# A helical minibinder on a lipocalin-like domain

The starting design is a helical minibinder of 79 residues that lays its third helix across the strands and neighbouring loops of its target, a lipocalin-like domain-containing protein from Pseudomonadota. All structures and binding outcomes here are computed predictions, and none comes from an assay.

Target sequence: MNTRALIALAAGLALAGGACAQAGCPAAADVAQQQLLGLWRAEFADGGAGATLLLEPHPEYPQSVRGAINRGGERALVAGDADSGEFTLEESVNGRNISAVWLGDVVEGSCGREIRGTWKAEGNPRTRAFVLRRQ

Starting binder sequence: QKVLSEEEFAELLKDLDPGISDRAQLLYKRIIEVPDDEDSEEKLAKLEFELQRLQRKLSKVSPKVKEAFEAAVEAKRAQ

On binder helix 3, F49 rests in a patch that includes target V78, A79 and I98, while E50 meets target H58 and Y61. Earlier in that helix, E41 and E48 pair with target R96. Further along, R53, R56 and K57 face the target's acidic D81 and E90. Binder helix 2 lies alongside, with R23 reaching target Y61 and D81, L26 touching target Y61, and R30 pairing with target E60.

Each mutant is made from the best design so far, called the template, and compared with it. Mutations are always in the binder.

## Binder loops and the flanks of helix 3

D17→S gives a predicted gain in binding. Position 17 lies in a binder loop, where neither aspartate nor serine keeps a lasting contact with the target, so the contacts do not explain the result. Removing a negative charge may help near an acidic surface, or serine may suit the loop better. S17 joins the template.

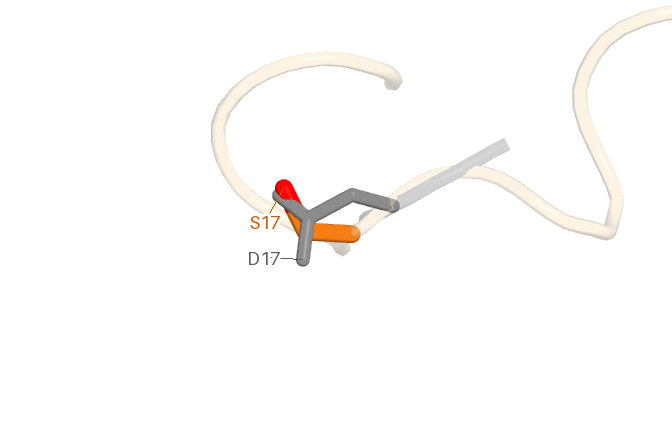
The D17→S site, with no target residue near enough to draw; close-ups show the old side chain in gray, the new one in orange and target residues in blue. Here and below, any dashes link polar atoms that lie close in one sampled model; a bond that most other predictions lack is treated as absent in the text.

R56→P is predicted to diminish binding greatly. In the template, this helix 3 arginine forms a salt bridge with target E90 and leans against target V101, whereas the mutant cannot be placed reliably on the target. Proline has no charge to offer and no backbone amide hydrogen to continue the helix, so a lost ion pair and a distorted helix are both plausible causes. The template keeps R56.

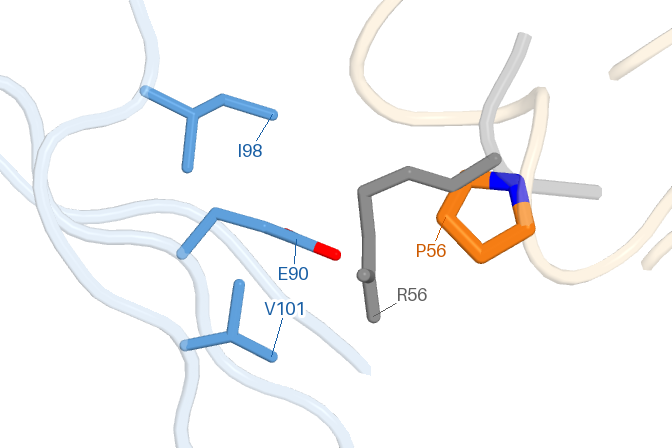
R56→P beside target E90, I98 and V101.

E41→D is predicted to boost binding. Both acids, early in helix 3, form a salt bridge with target R96, so the contact is of the same kind before and after. Aspartate is shorter by one methylene and may hold the charge in place with less side-chain freedom to give up, although the contacts alone cannot show that. D41 is carried forward.

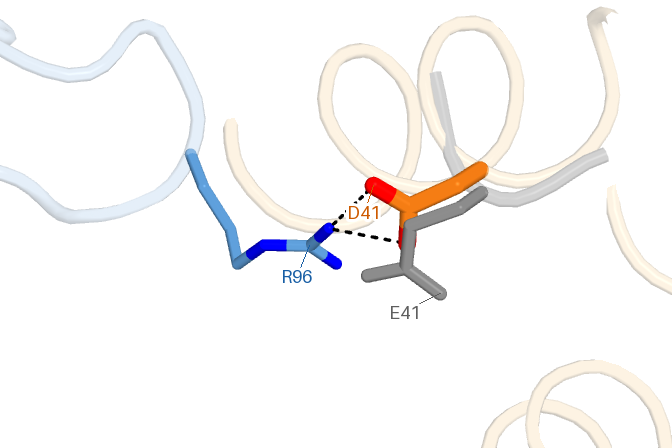
E41→D with target R96.

Together, L44→D and E48→H leave predicted binding about level. Position 44 in helix 3 only grazes target R96, as either leucine or aspartate. A turn along, H48 still lies against target R96 but trades the glutamate's salt bridge for a hydrogen bond to target N97.

Contacts also shift elsewhere. Binder S17 gains a hydrogen bond to target D83, binder I20 settles against the same residue, and binder L27 meets target Y61. Meanwhile, the salt bridges from binder D41 to target R96 and from binder K57 to target D81 disappear, as does the hydrogen bond from binder Q52 to the backbone of target R96. These changes may roughly cancel. Neither mutation is kept.

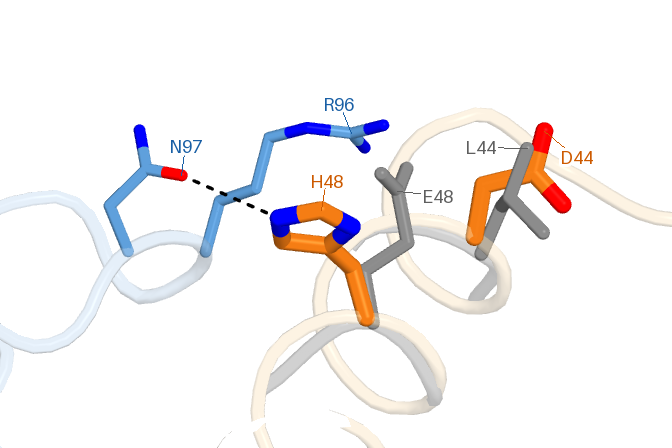
L44→D and E48→H near target R96 and N97.

With L44→Y, the predicted loss is large. Tyrosine, like leucine, makes only glancing contact with target R96, so the contacts offer no clear cause. The bulky ring may be hard to accommodate at this point on the helix, which would fit the tolerance of the smaller aspartate in the preceding pair. L44 stays.

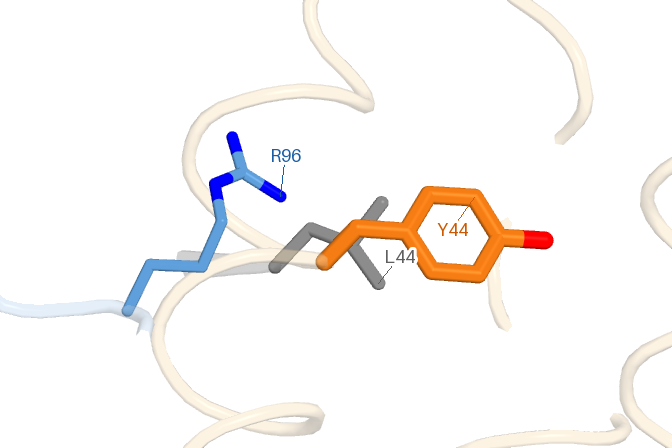
L44→Y next to target R96.

The pair V61→P and K64→E brings a predicted gain. Position 61 is in the loop after helix 3 and position 64 is in helix 4, and neither engages the target steadily before or after. The effect is presumably indirect: proline can stiffen a loop, and glutamate near the start of a helix can stabilize it. Since the mutations arrive together, neither can take the credit alone. Both enter the template, alongside S17 and D41.

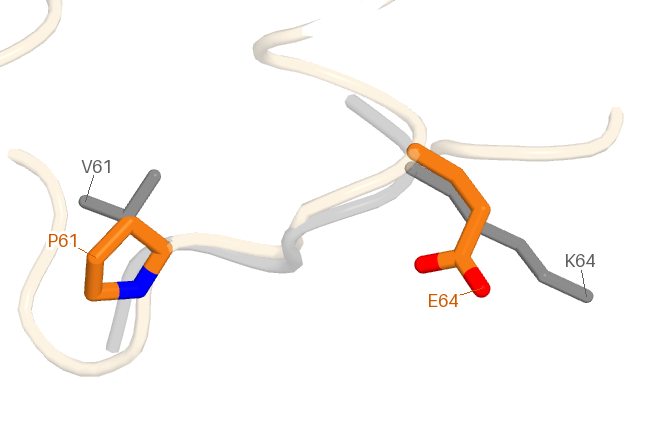
V61→P and K64→E, with no target residue close enough to appear.

## Helix 3 against the target's strands

R53→G leads to a large predicted loss. The template's arginine reaches from helix 3 to lie against target A79 and E90, and it forms salt bridges with target D81 and E90. With glycine there, the binder has no dependable position on the target. Removing the side chain takes away both charge and packing surface, and glycine may loosen the helix as well. The template is unchanged.

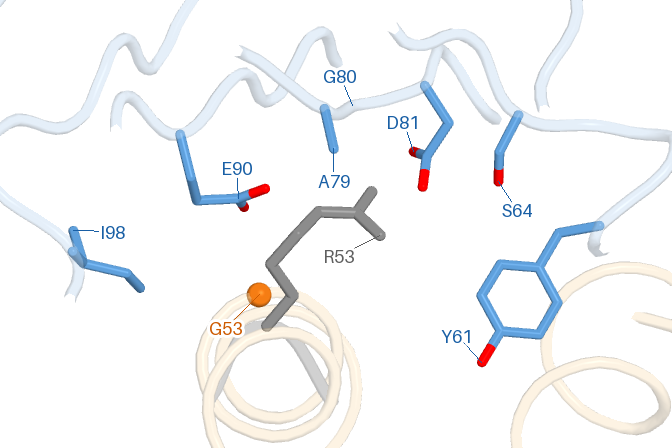
R53→G among target residues including A79, G80, D81 and E90.

For E50→Y, binding is predicted to diminish sharply. This helix 3 glutamate hydrogen-bonds to target H58 and nestles against the rings of target H58 and Y61. No trustworthy arrangement emerges for the mutant, so any explanation rests on the old contacts. A tyrosine ring probably crowds the space beside those rings, and its hydroxyl would sit too far out to replace the carboxylate. E50 is retained.

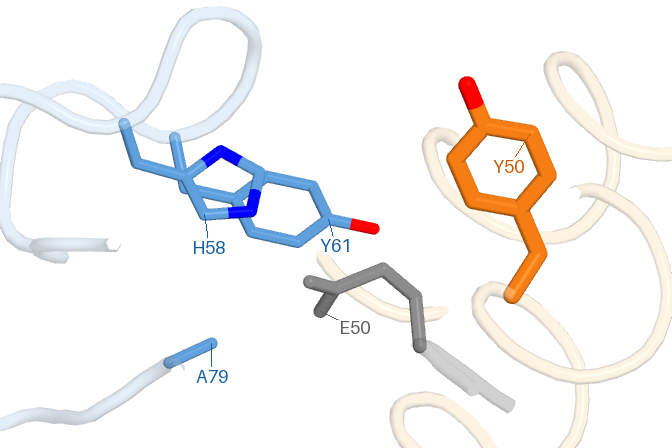
E50→Y overlaid on the template's pose, with target H58, Y61 and A79.

R53→D produces a heavy predicted loss. A short, negative side chain replaces the long, positive one that linked target D81 and E90, and the binder's placement becomes uncertain. Repulsion among the acids is a reasonable inference. Glycine also fares badly here without adding any charge, however, so losing the arginine may be enough. The mutation is dropped.

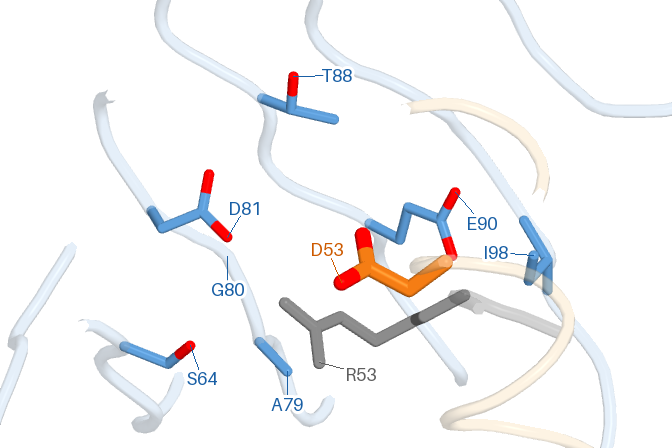
R53→D facing target A79, D81, T88 and E90.

Combining L44→I with F49→M is predicted to diminish binding severely. Binder L44 hardly reaches target R96, but F49 is surrounded by target V78, A79, E90, E91, S92, R96 and I98, and its backbone hydrogen-bonds to that of target R96. The mutant finds no convincing fit. Methionine is hydrophobic, yet its flexible chain may fill this site less well than a broad, flat ring. The isoleucine could also contribute, especially as position 44 is sensitive to tyrosine. Neither change is adopted.

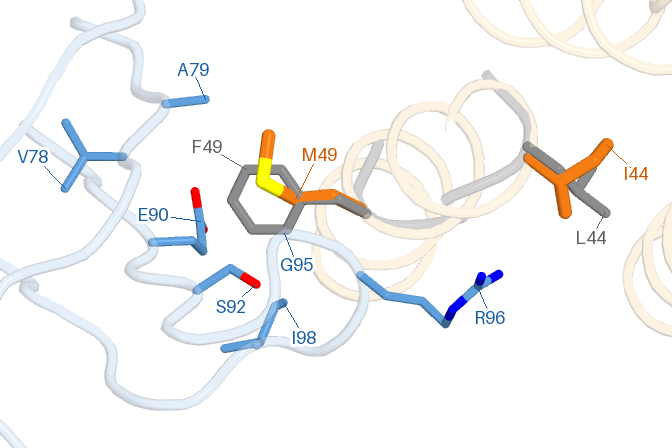
L44→I and F49→M superimposed on the template's pose, with target residues including V78, A79, R96 and I98.

A large predicted loss follows from R53→H as well. Histidine is polar and fairly bulky, but it is shorter than arginine and mostly uncharged at neutral pH. It probably cannot span target D81 and E90 as arginine does, and the mutant's position on the target is unresolved. R53 remains in the template.

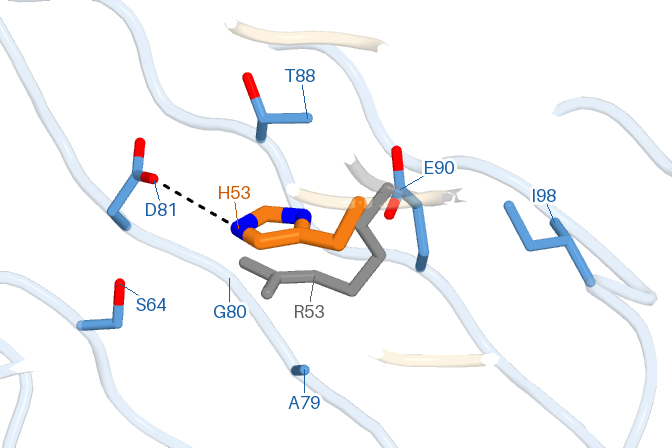
R53→H with nearby target A79, D81, E90 and I98.

When R53→D is joined by K57→V, the predicted loss is again large. Binder K57, a turn beyond R53, forms a salt bridge with target D81 and a hydrogen bond with target T88. Valine can make neither, so this pair strips positive charge from the helix just where it faces the target's acids, and no reliable complex is modelled. Because R53→D alone is already so damaging, the result says little about K57 itself. Both mutations are set aside.

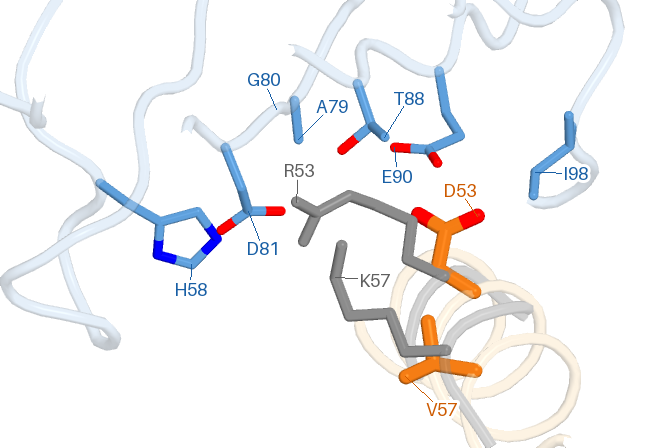
R53→D and K57→V placed on the template's pose, near target D81, T88 and E90.

## The target loop bearing R96

D41→N with L44→V is predicted to diminish binding by a wide margin. Asparagine is close to aspartate in size but neutral, and the salt bridge to target R96 disappears. Valine loses even the faint touch that leucine makes there, and binder Q52 no longer hydrogen-bonds to the backbone of target R96. This end of helix 3 appears to loosen its hold on the loop. The missing charge is a plausible cause, though the valine's share cannot be separated out. The template keeps D41 and L44.

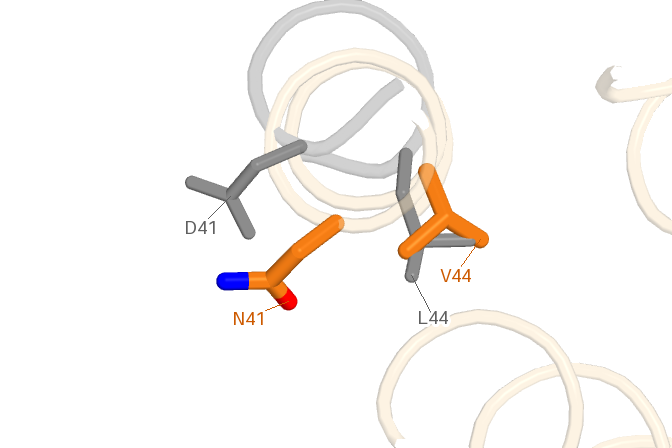
D41→N and L44→V, with the template laid onto the mutant's pose and no target residue near enough to draw.

D41→V and F49→G together give a steep predicted loss. Valine cannot pair with target R96, and glycine leaves nothing to fill the site beside target A79 and I98. The backbone hydrogen bond at binder position 49 needs no side chain in principle, but it may depend on the ring to seat the helix. With no credible placement for the mutant, the damage cannot be divided between the two changes, and neither is carried forward.

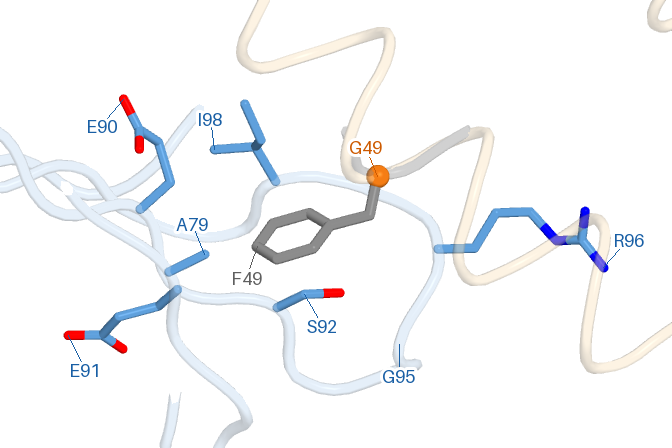
F49→G on the template's pose, with target residues including A79, S92, R96 and I98.

## Around target D81 and E90

The mutant carrying R53→K and R56→N shows a large predicted loss. In the template, both arginines lie against target E90 and pair with its charge, while R53 also reaches target D81 and R56 touches target V101. The mutant has no well-defined binding position. Lysine keeps the charge but lacks arginine's flat, branched hydrogen-bonding group, and asparagine is short and neutral. Either could be responsible, so whether lysine alone would serve at position 53 remains open. Both arginines stay.

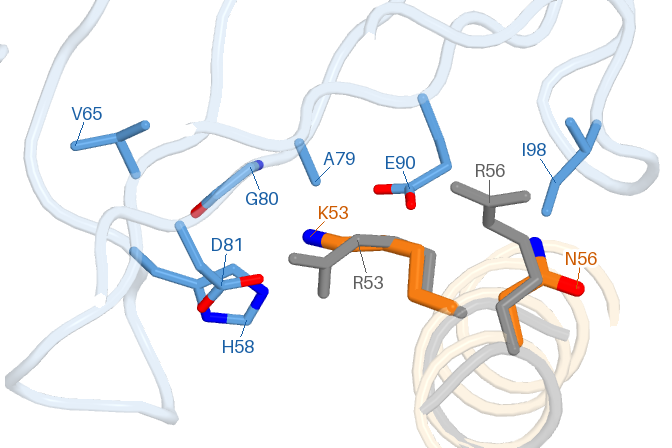
R53→K and R56→N overlaid on the template's pose, with target A79, D81, E90 and I98 among the residues drawn.

R23→L is predicted to diminish binding strongly. From helix 2, the arginine rests against target Y61 and forms a salt bridge with target D81. Leucine could in principle offer a nonpolar surface to the tyrosine but cannot pair with the acid, and the mutant is not placed with any certainty. This single change suggests that the acidic patch needs a long, positive partner from helix 2 as well as from helix 3. R23 is kept.

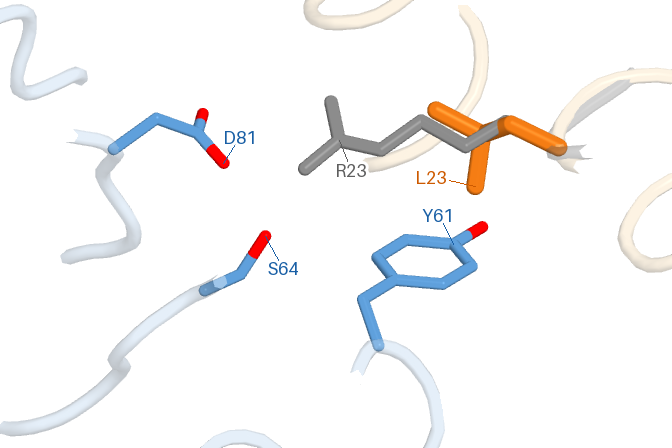
R23→L superimposed on the template's pose, beside target Y61, S64 and D81.

Pairing R23→S with R56→V results in a large predicted loss. Serine lacks the reach and charge that R23 brings to target Y61 and D81. Valine might still suit target V101, but it cannot form the salt bridge with target E90 and is a poorer helix former. The modelled complex is unreliable, plausibly because both helices lose a charged anchor, though the separate costs are unknown. The template stands.

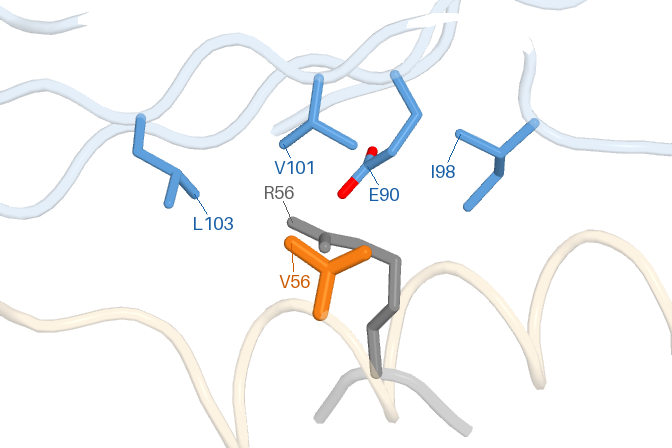
R56→V near target E90, I98, V101 and L103.

For E48→L plus K57→H, the prediction is a major loss. These mutations remove the acid that pairs with target R96 and the lysine that engages target D81 and T88, and the binder has no clear resting place. The earlier mutant with L44→D and E48→H loses these same salt bridges at little predicted cost, but it gains other contacts. Such compensation may be missing here, or the new side chains may fit poorly. Neither is taken up.

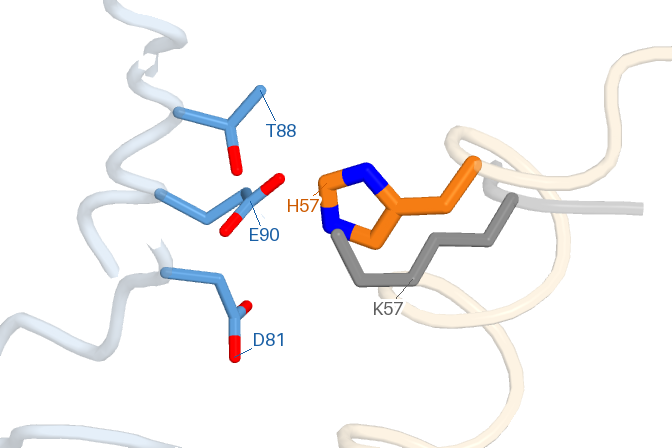
K57→H with target D81, T88 and E90.

D41→E combined with R56→A is predicted to diminish binding greatly. Binder D41 pairs with target R96 and binder R56 engages target E90 and V101, while the mutant's contacts cannot be assigned with confidence. Restoring glutamate may give back the earlier gain, but E41 does form its salt bridge in the starting design. Cutting R56 down to alanine is therefore the likelier main cause, although it is not tested alone. Since alanine favors helices, this would point to a need for the arginine side chain itself. The template keeps D41 and R56.

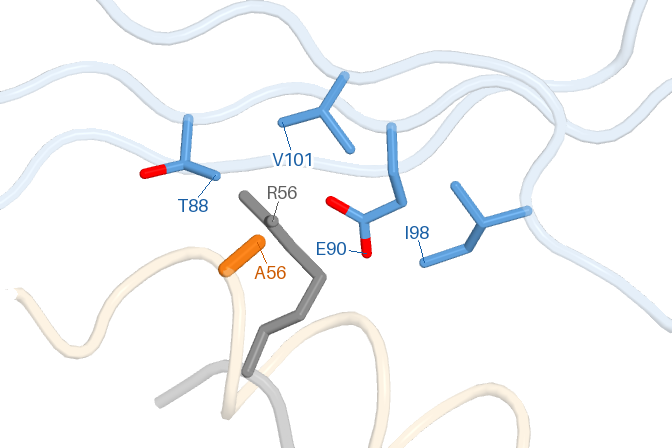
R56→A beside target T88, E90, I98 and V101.

## The interface as a whole

The best design carries D17→S, E41→D, V61→P and K64→E. It shows a large predicted gain over the starting design, and its interface is modelled with confidence. Of the changed residues, only D41 steadily contacts the target.

Final binder sequence: QKVLSEEEFAELLKDLSPGISDRAQLLYKRIIEVPDDEDSDEKLAKLEFELQRLQRKLSKPSPEVKEAFEAAVEAKRAQ

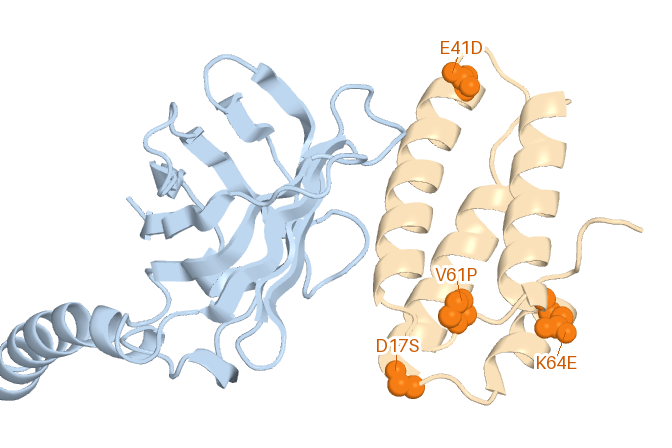
The whole final complex, with the target in pale blue, the binder in pale orange and the side chains that differ from the start as orange spheres.

The predictions favor a binder that presents long, positive side chains to target D81 and E90. The clearest cases are binder R53, where glycine, aspartate and histidine each bring a large predicted loss, and binder R23, where leucine does the same. Binder R56 and K57 appear to belong to this network too, although the evidence for them comes from a proline substitution or from paired mutations.

Beside that network, the favored binder has a phenylalanine at position 49 to cover target V78, A79 and I98, a preference inferred from its contacts and from double mutants. It has glutamate at position 50 for target H58 and Y61, and acids at positions 41 and 48 for target R96, with aspartate preferred to glutamate at 41.

The predictions argue against neutralizing or reversing the positive charges, putting proline or glycine in the contact face of helix 3, and placing tyrosine at binder position 44 or 50. They favor keeping the central contacts intact and making refinements at the edge of the interface and in or near the binder's loops.